The target is a helix-turn-helix domain-containing protein from Ferrovum.

Target sequence: MRTIVVTPPLSTPEVKTLGDLGRHVRHRRTKSGLRIDDAAALCGVASGSMSKLENGQVGMSTDKLLRILDGLGLVLMVVSREDVGELLASHRETPSK

Starting minibinder sequence: QEEEESDEEFERRFRRLLRLLRRFLAALAGGNENAERELAAEIRKELEKVSSGTRAAFYRELRQMPPEIRHRFLDALAEYRREEEEAQ

Co-folded model of the target and the binder:
Amino acid sequence: MRTIVVTPPLSTPEVKTLGDLGRHVRHRRTKSGLRIDDAAALCGVASGSMSKLENGQVGMSTDKLLRILDGLGLVLMVVSREDVGELLASHRETPSK
Amino acid sequence: QEEEESDEEFERRFRRLLRLLRRFLAALAGGNENAERELAAEIRKELEKVSSGTRAAFYRELRQMPPEIRHRFLDALAEYRREEEEAQ
């Protein structure tokens, strides 16, 4: 039986780098108790793709990245910089479920 | 290592997982959060017993579900792990 270590949650949903996105993905996967290969099957990608994204590594198509986010129940929002402060303030509360 | 499954063993274990998933969906439709968590935990325990191929088949089925179903299942698993870690 493999032990999955839950990584710390990030303090902000703001993603400035691929590394930020990778940490959000890893947290979501580990929080749910998914092995990398289980998450890959759930998202319809190869296990290596899961690992590359979680580590912030380049070389992934945008389509595959969005599939991984969708499979794990994560959403990207595009907002103007001037709206970021309000959005982040409202999000500091734990998302419903 | 993971042992290989016969076609009959795969069908039996996969059908069992699908029956549990259907019960999870019924609990979700009925708003029974305790049953949701218990069934998700039961599914996780079954997934630990089966081959990687059977696990992959199960998660491919879950992928076909509406995102809300996937989210609720993943959330139920997260709640189960938290409760398990708090218990000694």

Every structure and binding outcome here comes from computation; none has been measured.

## Trial 1

Which label fits the predicted effect of the binder mutations N34R and L39T: beneficial, detrimental, or neutral?

Result: Neutral, so the starting design remains the parent sequence. Both positions lie in binder helix 2 and make no stable target contact before or after. Binder L74 gains a backbone hydrogen bond to target S32, without evident benefit.

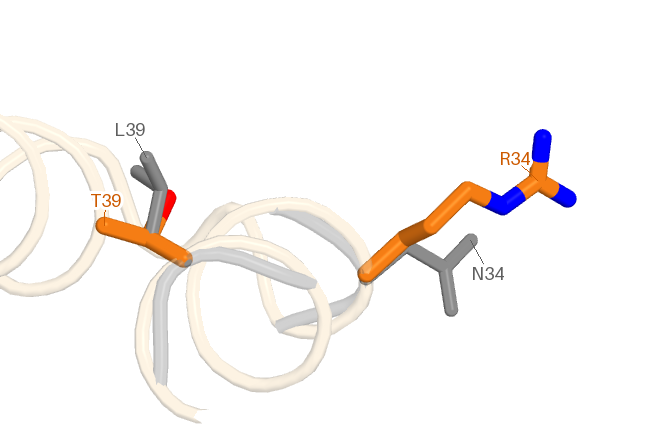
N34R and L39T, with old side chains gray and new ones orange; target residues, blue in close-ups, are too distant to appear. Throughout, dashed lines are the polar contacts of just the one model drawn; a bond that most other predictions lack is treated as absent in the text.

## Trial 2

Do E33S, R70Y and L77I reduce predicted binding?

Result: Yes, they reduce it greatly. In binder helix 4, R70 forms a salt bridge with target D70 and hydrogen-bonds to its backbone. Tyrosine trades both for packing against target L42 and G71. Those lost bonds are the likeliest cause, since binder positions 33 and 77 have little or no target contact.

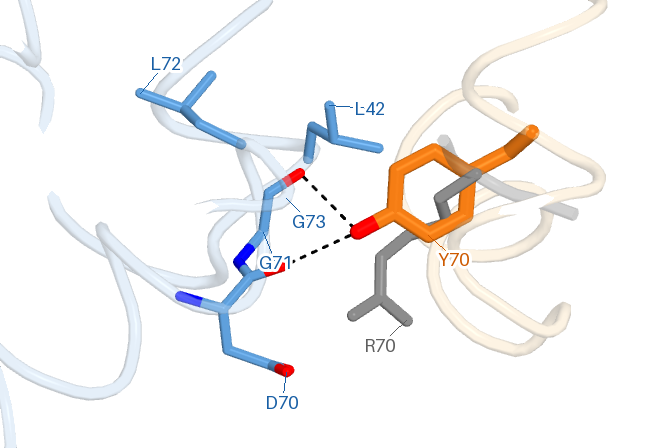
R70Y beside target L42, D70 and G71.

## Trial 3

Do E48I, L62S and L77F cost us anything in modelled binding?

Result: Yes, some binding is lost. L62, in binder helix 3, rests against target L42, which the small, polar serine hardly reaches. The new residues at binder positions 48 and 77 only graze the target, so weaker hydrophobic packing at 62 is a plausible explanation.

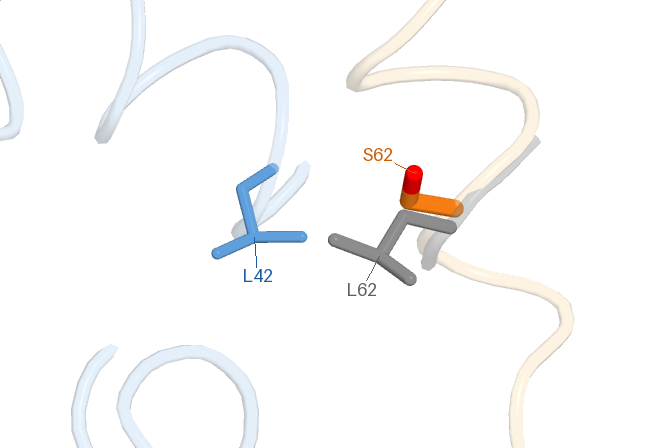
L62S beside target L42.

## Trial 4

Say we engineer Y59R, L74Y and L77S into the binder. Is the prediction a gain, a loss, or no real change?

Result: A large loss. In the parent sequence, Y59 in helix 3 and L74 in helix 4 both cover target L34 and L42. A charge or a bulkier ring may suit that hydrophobic patch poorly, but the variant cannot be placed reliably, so its contacts are unknown.

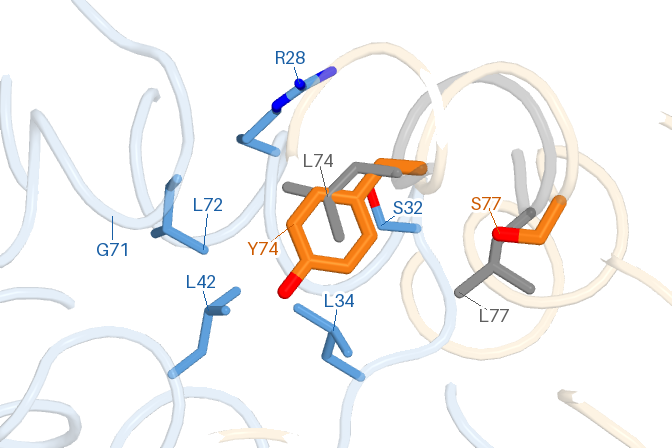
L74Y and L77S overlaid on the parent pose, near target S32, L34, L42 and L72.

## Trial 5

Do L62V and L74F compromise predicted recognition of the target?

Result: Yes, severely. Binder V62 still meets target L42. Binder F74 keeps target S32 and L34 but loses R28, L42 and L72, suggesting that a rigid ring cannot settle where leucine does. The shorter valine may also contribute.

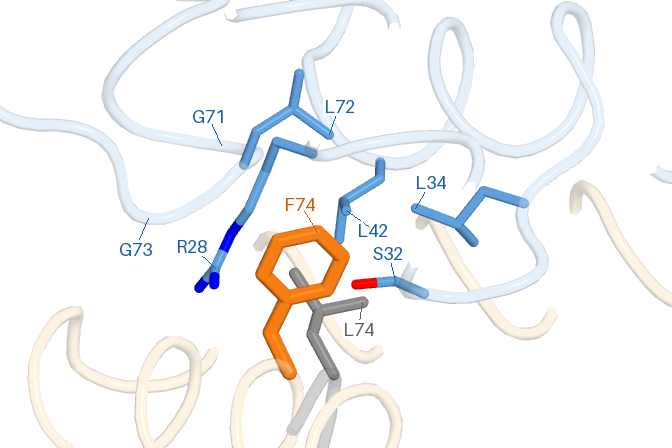
L74F among target R28, S32, L34, L42 and L72.

## Trial 6

Choose one label for the computed effect of R55Q, R60I and R72Y: beneficial, detrimental, or neutral?

Result: Strongly detrimental. Of these binder arginines, only R55 in helix 3 makes a substantial contact, a salt bridge with target D38. Removing its charge may explain the decline, although the variant has no dependable pose to confirm this.

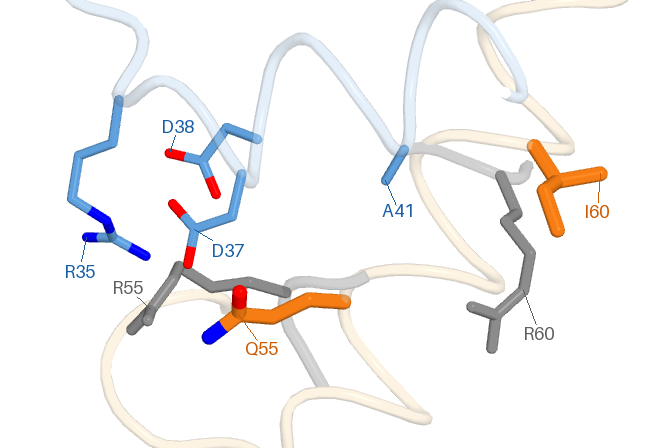
R55Q and R60I near target R35, D38 and A41.

## Trial 7

Are E33R and E48R expected to reduce binding?

Result: No, predicted binding holds, and the parent sequence stays. Neither position in binder helix 2 engages the target consistently with either charge, which probably explains the tolerance.

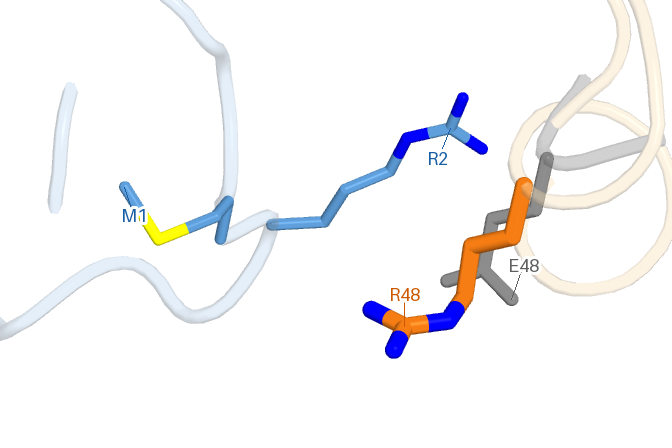
E48R near target M1 and R2.

## Trial 8

Do Y59F and R81H cost us any predicted binding?

Result: No, they gain binding, and both enter the parent sequence. Binder F59 keeps tyrosine's contacts with target L34, D38, A41 and L42, so the hydroxyl appears dispensable. H81, in binder helix 4, retains the hydrogen bond to the backbone of target I4 and adds packing against that residue. Binder L74 also gains a backbone hydrogen bond to target S32. Either mutation could be responsible.

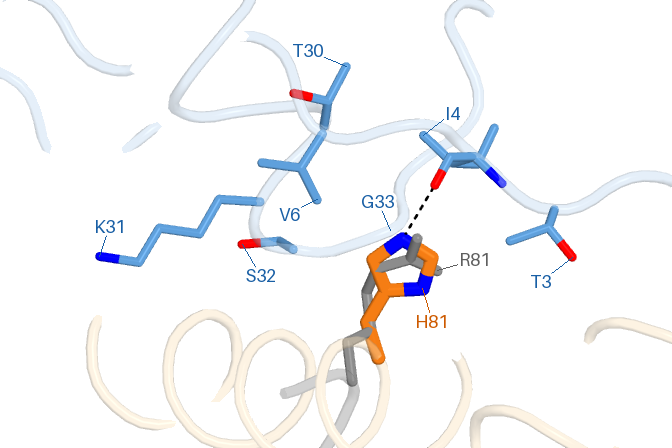
R81H beside target I4 and G33.

## Trial 9

Say we introduce R55E, H71Y and A78L. Gain, loss, or no real change in computed binding?

Result: Loss. Binder E55 pairs with target R35 but now faces the like charge of target D38. In binder helix 4, Y71 hydrogen-bonds to target D70 and L78 extends its packing to target S32. These additions apparently cannot offset the broken salt bridge to target D38 and the links lost from binder H81 to target I4 and from the binder L74 backbone to target S32.

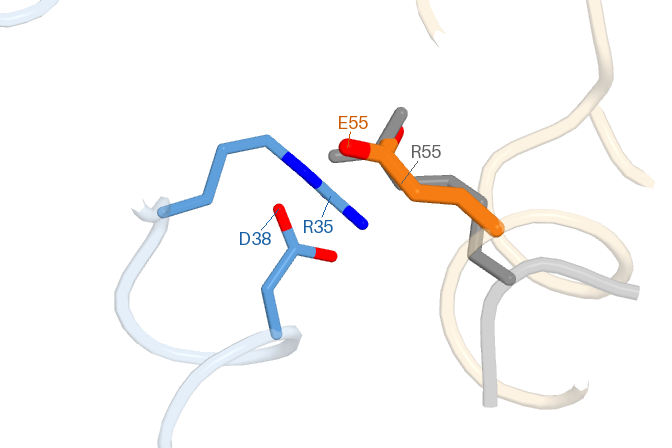
R55E beside target R35 and D38.

## Trial 10

Do R55Q, A56H and F59W compromise modelled recognition?

Result: Yes, by a wide margin. Yet each of these helix 3 residues adds something: hydrogen bonds from Q55 to target R35 and from W59 to target D38, and packing from H56 to target D37 and A41. The missing salt bridge at binder position 55 may outweigh all this, or the larger rings may fit awkwardly.

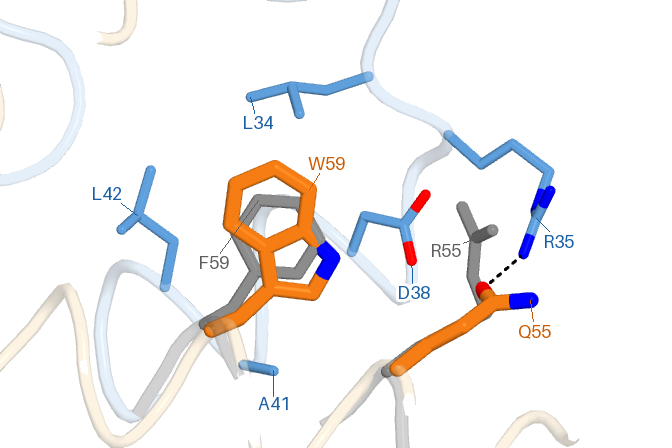
F59W and R55Q near target L34, R35, D38 and L42.

## Trial 11

Are F59L and R63F predicted to be beneficial, detrimental, or neutral?

Result: Highly detrimental. The parent sequence's R63, in helix 3, hydrogen-bonds to the backbone of target A41 and lies along target L42, C43 and G44. A phenylalanine side chain cannot make that bond, while leucine removes the broad ring at binder position 59. With the variant's placement uncertain, neither effect can be singled out.

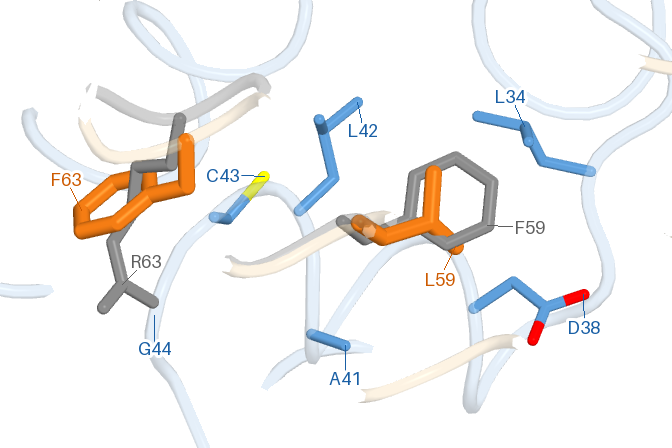
R63F and F59L near target L34, A41, L42 and G44.

## Trial 12

Do F59V and R70K reduce computed binding?

Result: Yes, sharply. Binder V59 no longer reaches target L34. Binder K70 stays positive but loses both the salt bridge and the backbone hydrogen bond to target D70, suggesting that arginine's reach and shape matter. Binder H81 also lets go of target I4, so the damage may have several sources.

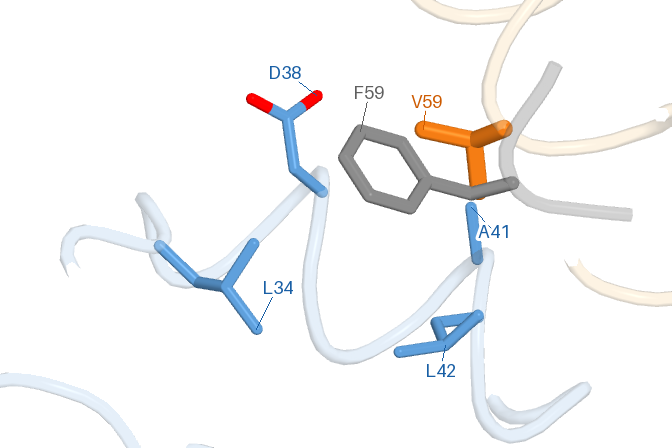
F59V beside target L34, D38, A41 and L42.

## Trial 13

Is there a cost in predicted binding for F14L, E46R and R63G?

Result: No, binding improves, and all three join the parent sequence. Binder positions 14 and 46, in helices 1 and 2, have no lasting target contact. Binder G63 gives up arginine's hydrogen bond and packing, and merely brushes target L42. The contacts do not explain the gain, but arginine at 63 is evidently unnecessary here.

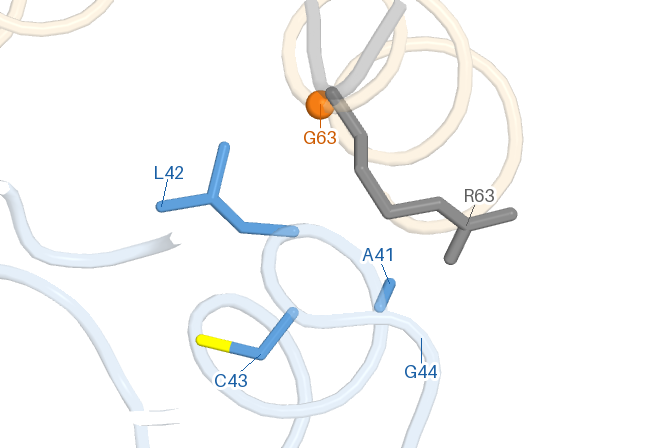
R63G beside target A41, L42, C43 and G44.

## Trial 14

Suppose we build in S52N, P67N and L74W. Should we expect a gain, a loss, or no real change?

Result: A large predicted loss. Both asparagines only skim the target. Binder W74 keeps target L42 and L72 and adds R28, G71 and G73, but loses its backbone hydrogen bond to target S32. Alongside the tyrosine and phenylalanine variants, this suggests that aromatic rings fit badly here, even when they touch more of the target.

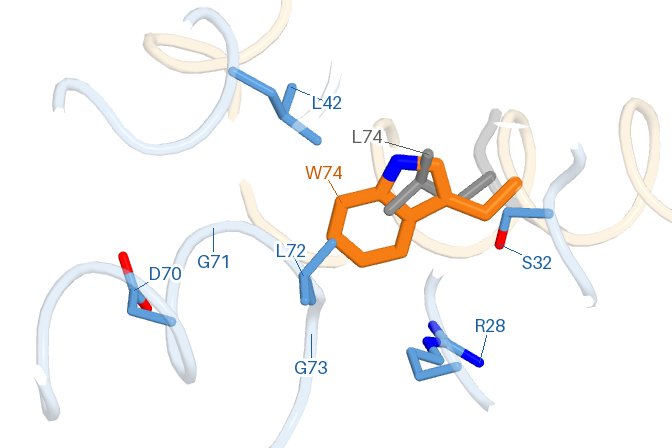
L74W among target R28, S32, L42 and L72.

## Trial 15

Do P67A, I69P and H71D compromise predicted recognition?

Result: No, recognition improves, and this variant becomes the parent sequence. All three lie early in binder helix 4. A67 and P69 make no persistent target contact, and D71 largely gives up histidine's packing against target G73. Binder R70 gains packing against target D70, while binder L74 loses its backbone bond to target S32. The changes may seat R70 better, though none is tested alone.

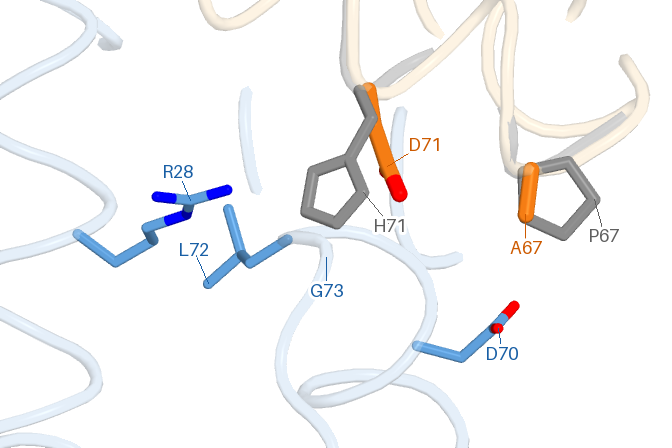
H71D and P67A near target R28, D70 and G73.

## Trial 16

Which label suits the modelled effect of L74M, E85Q and Q88N: beneficial, detrimental, or neutral?

Result: Neutral, so the parent sequence is unchanged. Binder M74 keeps target L42 and exchanges L72 for L34, suggesting that a flexible, nonaromatic chain can stand in for leucine. Binder position 85 moves its hydrogen bond from the backbone of target V6 to that of I4, and the terminal N88 has no regular contact. The salt bridge from binder D75 to target R28 disappears without a net penalty.

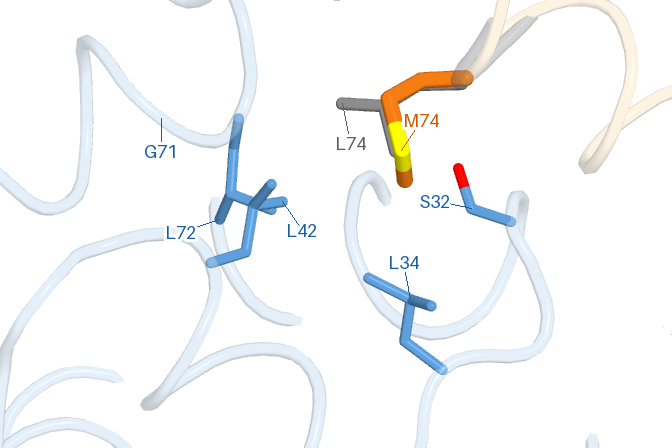
L74M among target L34, L42 and L72.

## Trial 17

Do R55E, L74P and A78P reduce expected binding?

Result: Yes, drastically, and no trustworthy pose emerges. Proline lacks the backbone hydrogen needed within a helix, so these two probably distort binder helix 4 where it meets target K31, L42 and L72. R55E also reverses the charge that pairs with target D38.

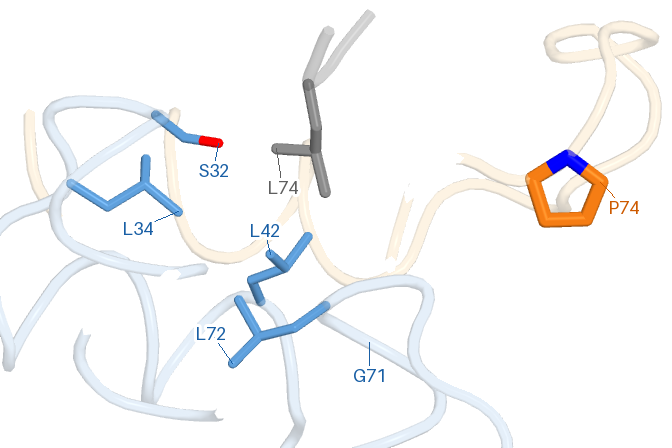
L74P overlaid on the parent pose, near target S32, L42 and L72.

## Trial 18

Do F59L, G63L and E84G cost us anything in computed binding?

Result: Yes, a great deal, and the variant's position on the target is unresolved. Binder E84 has no stable target contact to lose. Removing the ring at binder position 59 again accompanies a steep decline, although crowding at 63 or a helix loosened by glycine could contribute.

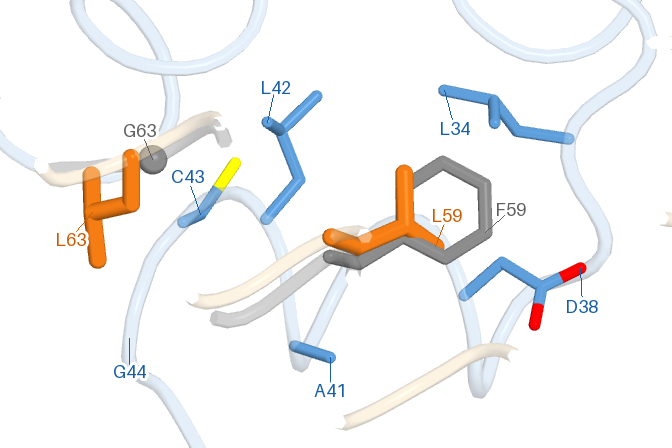
F59L and G63L near target L34, D38, A41 and L42.

## Trial 19

Say we make R44M, R55I and E84K. Gain, loss, or no real change in predicted binding?

Result: Loss. R44, in binder helix 2, hydrogen-bonds to the backbone of target G33 in the parent sequence, and methionine drops that bond. Binder I55 cannot form the salt bridge to target D38, and binder H81 loses its hold on target I4. Binder position 84 stays uninvolved, so these missing interactions are the likely cause.

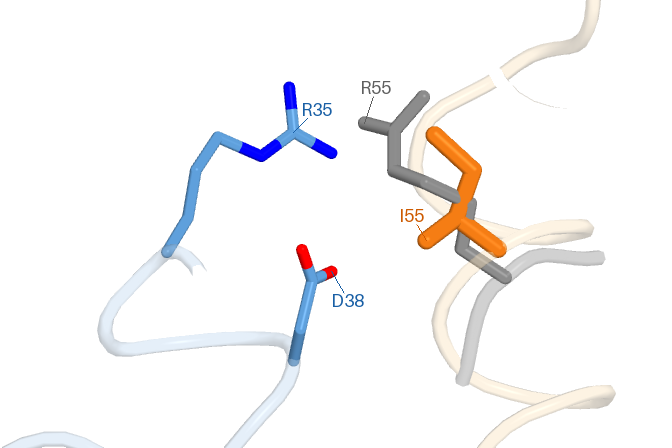
R55I beside target R35 and D38.

## What the target wants

The best design comes from trial 15 and is predicted to bind far better than the start. It carries F14L, E46R, Y59F, R63G, P67A, I69P, H71D and R81H.

Final sequence: QEEEESDEEFERRLRRLLRLLRRFLAALAGGNENAERELAAEIRKRLEKVSSGTRAAFFRELGQMPAEPRDRFLDALAEYHREEEEAQ

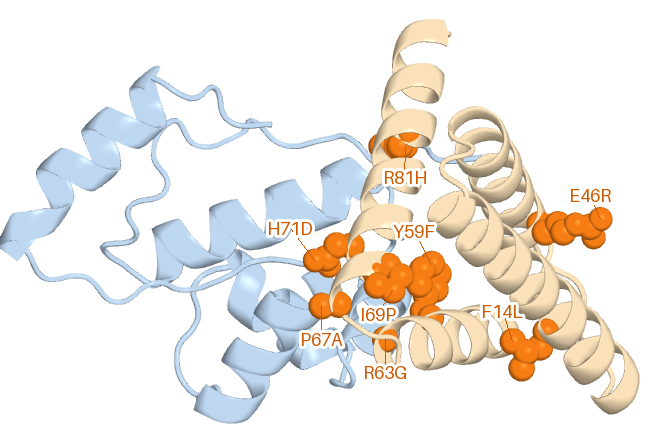
The final complex, with the target pale blue, the binder pale orange and side chains that differ from the start as orange spheres.

The predictions favor a closely fitted hydrophobic center around target L34, L42 and L72. The binder supplies it with phenylalanine at 59 (tyrosine also serves), leucine at 62, and leucine or methionine at 74.

Around that center, they favor arginines at binder positions 55 and 70, paired with target D38 and D70. Binder R44, H81 and E85 add hydrogen bonds to the target backbone at G33, I4 and V6, respectively, and binder A78 rests against target K31. The salt bridge from binder D75 to target R28 appears less essential. Glycine at binder position 63 and the altered start of helix 4 belong to improved designs, though their individual contributions are unknown.

The predictions argue against replacing binder R55 or R70, shrinking L62, putting leucine, valine, arginine or tryptophan at 59, placing an aromatic ring at 74, or adding prolines midway along helix 4. Each warning rests on combined mutations, but together they suggest that fit and charge pairing matter more to this target than extra contacts.